# Side-chain preferences of a nanobody against an ImmA/IrrE metallo-endopeptidase

The surface covered by the binder is largely helical. It runs along the first helix of an ImmA/IrrE family metallo-endopeptidase from Bacillota, where acidic and hydrophobic side chains intermingle, and extends onto neighbouring helices, a strand and a loop. All structures and binding effects described here are computed, not measured.

Target sequence: MTWIKEIVEGLIEVYKTRNVYEIIEILDIKLIRKEMRPGIKGRFLRDLFYNEYIYISNELSDEEEKVVIAHELGHAILHTNLNSSYYTENHLLNKDKIEYQANKFAAELLISNNIDFSTYDSMTIKEMSCILGVSERLIELKFK

Starting nanobody: EVQLVESGGGLVQAGGSLRLSCVASGITISNRLMAWYRQPPGNERDWVATIGGGRTYYADSVKGRFTVSRDNAKNTLYLQMNSLEPEDTATYYCWDYKSRIWGQGTLVTVSS

Numbering is sequential along each chain and follows no antibody scheme. Edited residues always belong to the binder, and each variant is built on the best design so far.

## 1. Positions 57 and 98

This variant has asparagine in place of Tyr57 and valine in place of Lys98. In CDR2, Tyr57 lies across the target's Glu6, Glu9 and Gly10 and hydrogen-bonds to Glu13; in CDR3, Lys98 rests on the target's Ile26 and Leu27. The predicted verdict is strongly destabilizing for binding. No reliable pose emerges. Both replacements are shorter and may forfeit packing, but their effects cannot be separated.

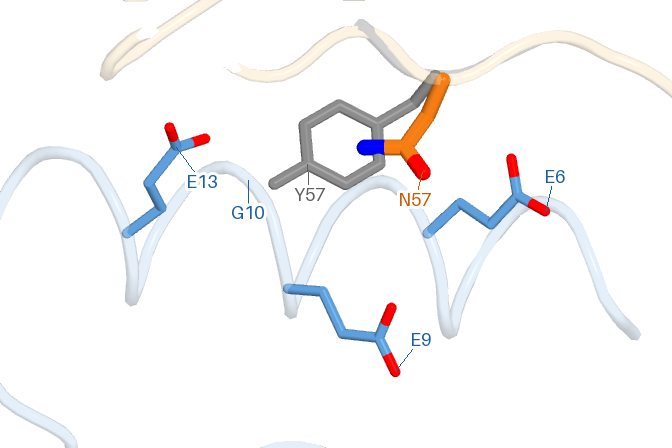
Asparagine (orange) in place of Tyr57 (gray), laid onto the earlier pose, with the target's Glu6, Glu9, Gly10 and Glu13 (blue). In every panel, a dashed line is a polar contact in that particular model; some don't hold up in repeat predictions, and the text doesn't count them.

## 2. Position 54

Glutamate is tried in place of Gly54, which forms a backbone hydrogen bond with the target's Glu13. Once this edit is made, the binder is expected to grip more tightly, and Glu54 is carried forward. The bond persists and no contact is added, so the contacts leave the gain unexplained.

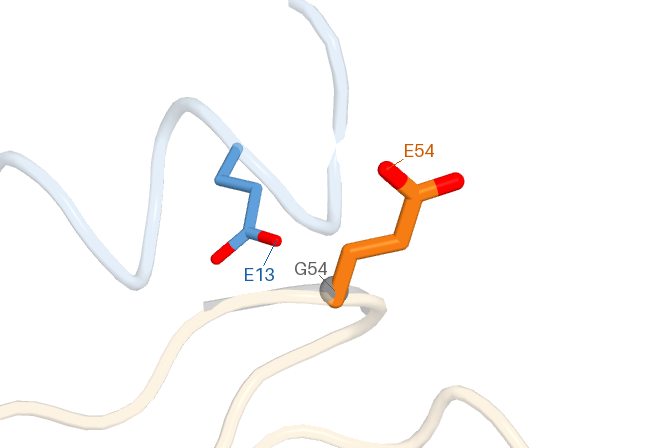
Glutamate in place of Gly54, with the target's Glu13.

## 3. Positions 54 and 57

Lysine in place of Glu54, whose backbone bonds to the target's Glu13, accompanies histidine in place of Tyr57, which spans the first helix. Against the best design so far, this variant loses on predicted affinity. Lys54 keeps the backbone bond. His57 hydrogen-bonds to the target's Glu6 but leaves Gly10 and Glu13, while the binder's Tyr58 and Lys63 lose their bonds to Glu6. This rearrangement may be the cost, though either edit could be responsible.

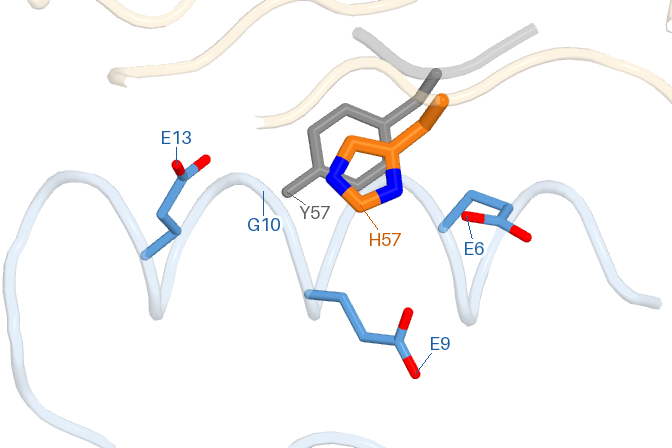
Histidine in place of Tyr57, with the target's Glu6, Glu9, Gly10 and Glu13.

## 4. Position 97

The edit is asparagine in place of Tyr97, a CDR3 residue lying against the target's Ile7 and Ile77. Afterwards, the predicted affinity is about the same, and Tyr97 stays. Asn97 touches and hydrogen-bonds to the target's Tyr15, which plausibly offsets the lost hydrophobic packing.

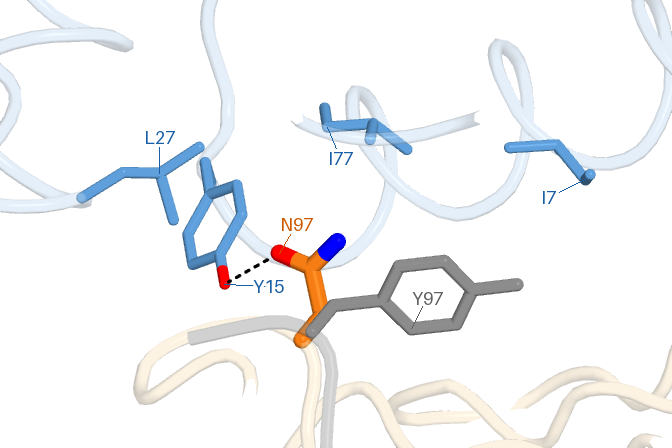
Asparagine in place of Tyr97, with the target's Ile7, Tyr15, Leu27 and Ile77.

## 5. Positions 55 and 97

Here leucine stands in place of Arg55, which leans on and backbone-bonds to the target's Glu13, and arginine in place of Tyr97, beside the target's Ile7 and Ile77. The pair is computed to be severely destabilizing for binding. The model finds no convincing placement. A charge among hydrophobic residues and a nonpolar group beside a carboxylate are both possible causes.

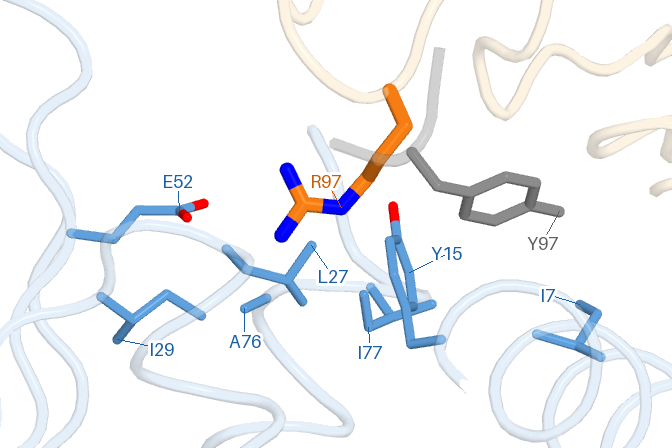
Arginine in place of Tyr97, with target residues including Ile7, Tyr15, Leu27 and Ile77.

## 6. Position 53

This variant carries isoleucine in place of Gly53, another backbone partner of the target's Glu13. With this edit, the binder is predicted to hold the target more tightly, and Ile53 is retained. It preserves the bond and reaches the target's Val14, a hydrophobic contact that probably contributes to the gain. The binder's Arg55 also acquires a salt bridge to the target's Glu9.

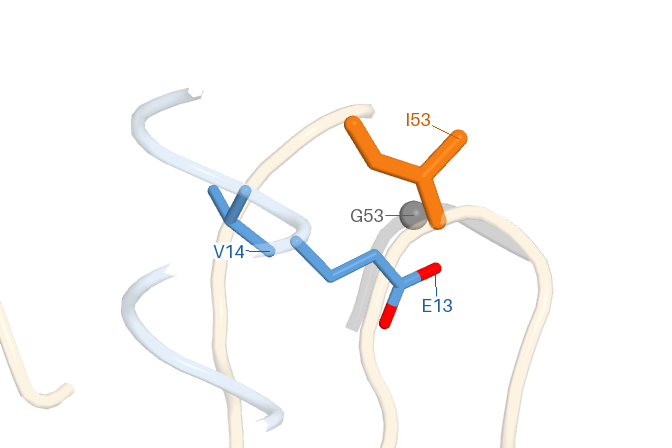
Isoleucine in place of Gly53, with the target's Glu13 and Val14.

## 7. Position 55

Threonine is tried in place of Arg55, which now engages the target's Glu9 and Glu13. Against the best design so far, the variant loses on computed affinity. Thr55 hydrogen-bonds to Glu13, but the salt bridge disappears, as does the bond from the binder's Tyr57 to Glu13. In this setting, the new bond seems insufficient compensation.

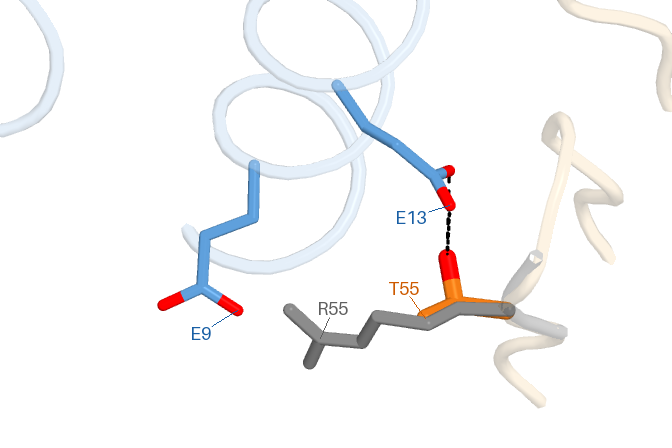
Threonine in place of Arg55, with the target's Glu9 and Glu13.

## 8. Position 31

The edit is aspartate in place of Asn31, a CDR1 residue that only grazes the target's Val14. After it, modelled affinity is essentially unchanged, and Asn31 stays. Asp31 is equally peripheral, which may explain the indifference, although the binder's Ile53 slips off Val14.

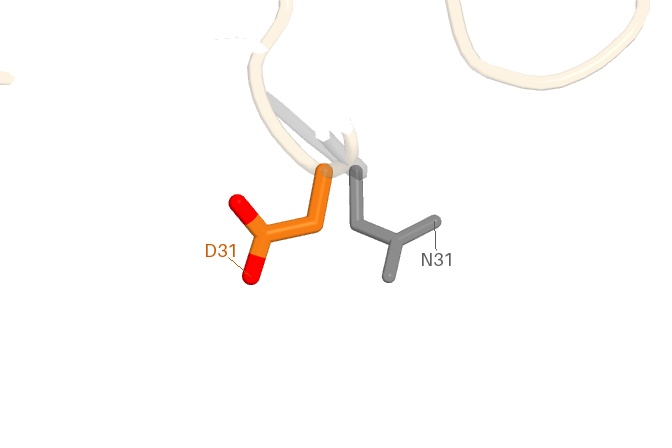
Aspartate in place of Asn31, with no target residue close enough to draw.

## 9. Positions 52 and 97

Leucine in place of Gly52, which brushes the target's Glu13 and Val14, joins histidine in place of Tyr97, which meets the target's Ile7 and Ile77. The predicted effect on binding is heavily destabilizing. No dependable complex is obtained. Leucine may crowd the CDR2 turn, but a contribution from histidine cannot be excluded.

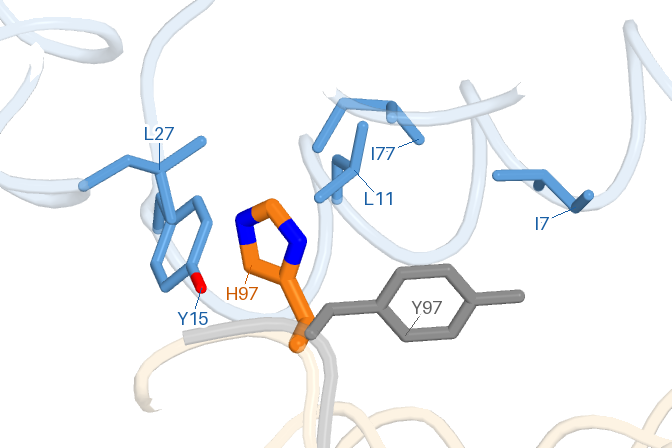
Histidine in place of Tyr97, laid onto the earlier pose, with the target's Ile7, Leu11, Tyr15, Leu27 and Ile77.

## 10. Positions 55 and 57

This variant combines threonine in place of Arg55, the partner of the target's Glu9 and Glu13, with valine in place of Tyr57, which covers the target's Glu6, Glu9 and Gly10 and bonds to Glu13. Once both edits are made, the expected grip is tighter, and both are carried forward.

Val57 settles against the target's Trp3 and Glu6, while Thr55 takes over packing on Glu6 and Gly10 and hydrogen-bonds to Glu13. In the framework, the binder's Tyr37 reaches the target's Thr80, and its Glu44 and Arg45 reach the target's Asn81. Since Thr55 alone lowers predicted affinity, valine makes the difference in its presence, perhaps by freeing room for the binder to reseat.

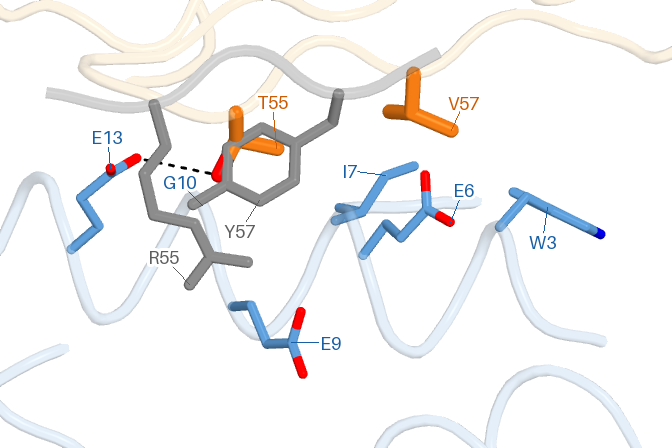
Valine in place of Tyr57 and threonine in place of Arg55, with the target's Trp3, Glu6, Ile7, Glu9, Gly10 and Glu13.

## 11. Position 98

Phenylalanine is tried in place of Lys98, which lies on the target's Ile26 and Leu27. Against the best design so far, the variant loses heavily on predicted affinity. Phe98 exchanges Leu27 for the target's Tyr15, and the binder's Tyr37, Ile53 and Thr55 all lose packing. The rigid ring may shift the binder where a flexible chain can adapt.

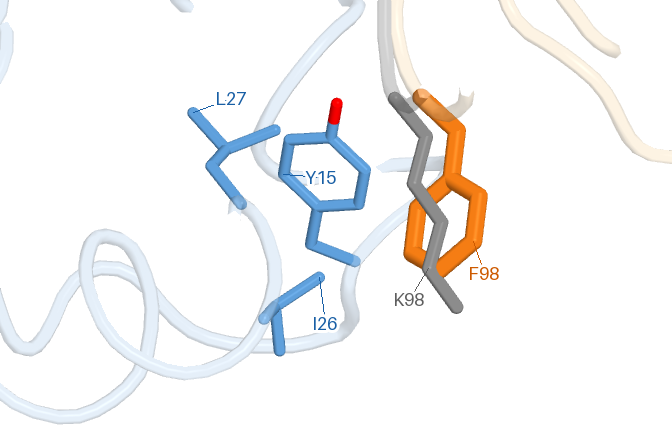
Phenylalanine in place of Lys98, with the target's Tyr15, Ile26 and Leu27.

## 12. Position 56

The edit is glycine in place of Thr56, which has only marginal contact with the target's Glu6. After it, computed affinity is much lower. Gly56 makes no persistent contact, and the binder's Ile53 and Glu54 lose their backbone bonds to the target's Glu13. This suggests that threonine helps shape CDR2.

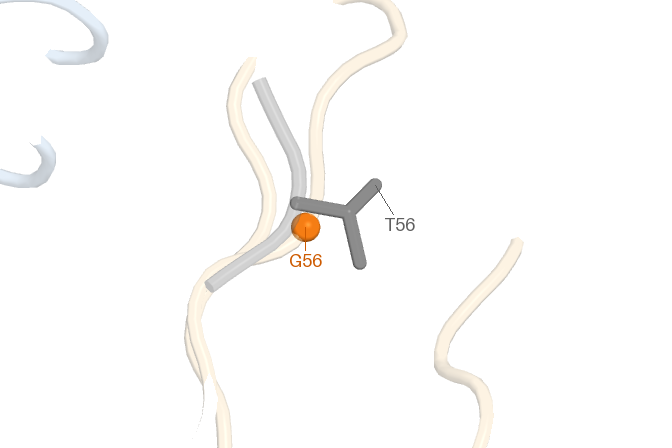
Glycine in place of Thr56, with no target residue close enough to draw.

## 13. Positions 31 and 57

Aspartate in place of Asn31, at the fringe of the target's Val14, accompanies tyrosine in place of Val57, which sits on the target's Trp3 and Glu6. The modelled verdict is strongly destabilizing for binding. Tyr57 retains only Glu6, and the recently gained framework contacts with the target's Thr80 and Asn81 vanish. Asp31 remains peripheral and was neutral earlier, so the bulky tyrosine is the likelier cause.

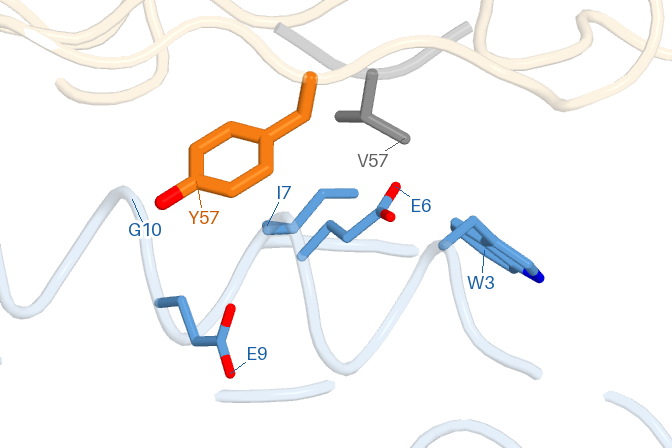
Tyrosine in place of Val57, with the target's Trp3, Glu6, Ile7, Glu9 and Gly10.

## 14. Positions 50 and 55

This variant has methionine in place of Thr50, which touches the target's Ile7, and asparagine in place of Thr55, which contacts the target's Glu6, Gly10 and Glu13. With both edits, the binder is expected to grip far more loosely. Met50 still meets Ile7, while Asn55 leaves Glu6 and holds Glu13 only by a backbone bond. Poorer fit against the helix is plausible, but neither edit is isolated.

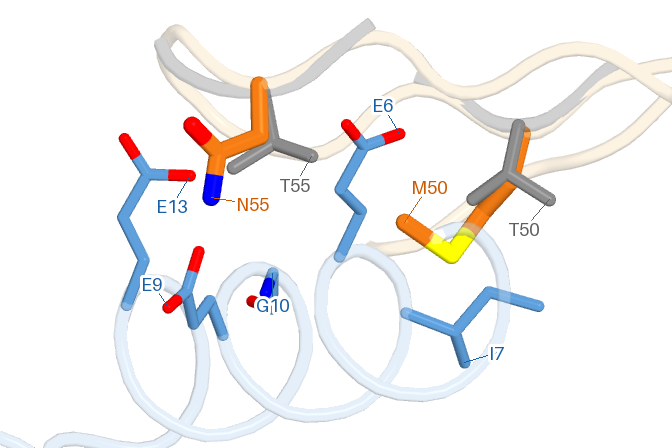
Asparagine in place of Thr55 and methionine in place of Thr50, with the target's Glu6, Ile7, Glu9, Gly10 and Glu13.

## 15. Position 31

Tyrosine is tried in place of Asn31, which skims the target's Val14. Against the best design so far, the variant roughly ties on predicted affinity and is not adopted. The ring likewise hardly reaches Val14, consistent with a position outside the interface proper.

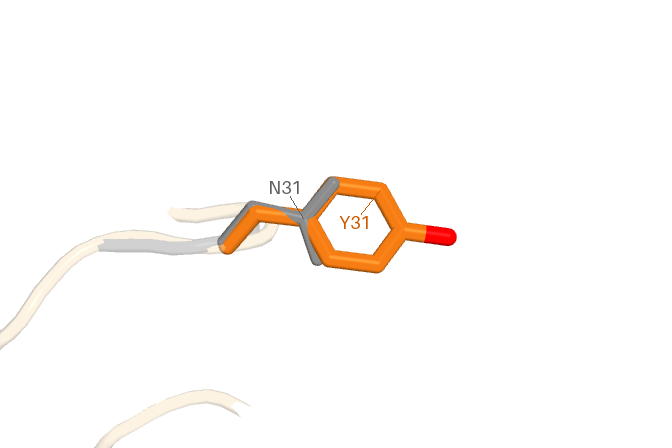
Tyrosine in place of Asn31, with no target residue close enough to draw.

## 16. Position 33

The edit is glycine in place of Leu33, a CDR1 residue nestled against the target's Gly10 and Leu11. After it, predicted affinity is far lower. No trustworthy pose remains. Leucine probably fills the hollow over Gly10, which another glycine would leave empty.

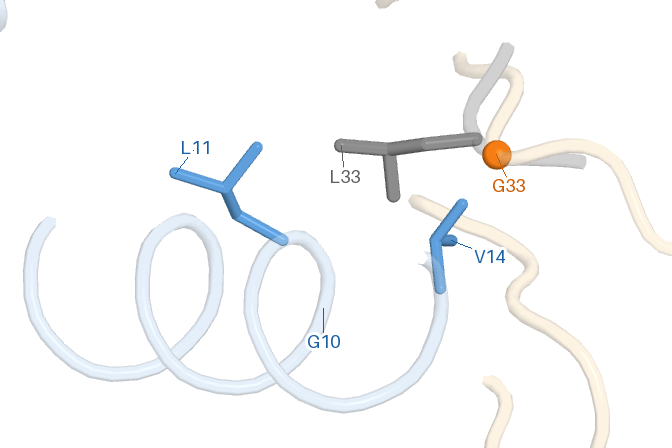
Glycine in place of Leu33, with the target's Gly10, Leu11 and Val14.

## 17. Position 56

This variant carries proline in place of Thr56, at the edge of the target's Glu6. It is computed to be sharply destabilizing for binding. Pro56 stays marginal, but the binder's Glu54 and Thr55 lose their bonds to the target's Glu13. Like glycine, proline has unusual backbone preferences and probably disturbs the loop.

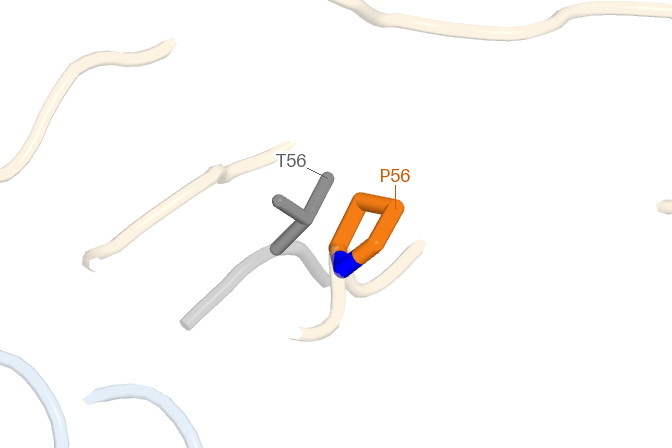
Proline in place of Thr56, with no target residue close enough to draw.

## What the predictions favor

The best design overall is variant 10, with Ile53, Glu54, Thr55 and Val57, all in CDR2. Its interface is confidently modelled, and its predicted binding is far better than that of the start.

Final sequence: EVQLVESGGGLVQAGGSLRLSCVASGITISNRLMAWYRQPPGNERDWVATIGIETTVYADSVKGRFTVSRDNAKNTLYLQMNSLEPEDTATYYCWDYKSRIWGQGTLVTVSS

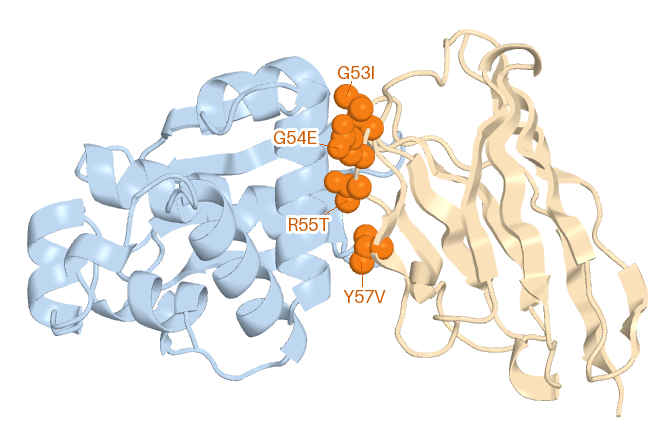
The final complex, with the target pale blue, the binder pale orange and side chains that differ from the start as orange spheres.

The predictions favor a close fit to the target's first helix. The binder's Leu33 covers Gly10 and Leu11, hydrophobic Ile53 reaches Val14, and its Trp47 and Thr50 meet Ile7. Compact, branched Thr55 and Val57 are favored as a pair, and binder positions 53 to 55 hold the target's Glu13 through hydrogen bonds. Charge matching is a poor guide here, since Glu54 is preferred to glycine despite lying near that glutamate.

Beyond the helix, the binder's flexible Lys98 covers the target's Ile26 and Leu27, its Arg100 pairs with the target's Glu52, and its aromatic Tyr37, Trp95 and Trp102 gather on the target's Thr80. Binder position 31 tolerates aspartate or tyrosine, and position 97 tolerates asparagine. The predictions disfavor glycine at 33, glycine or proline at 56, phenylalanine at 98, and tyrosine at 57 alongside Thr55.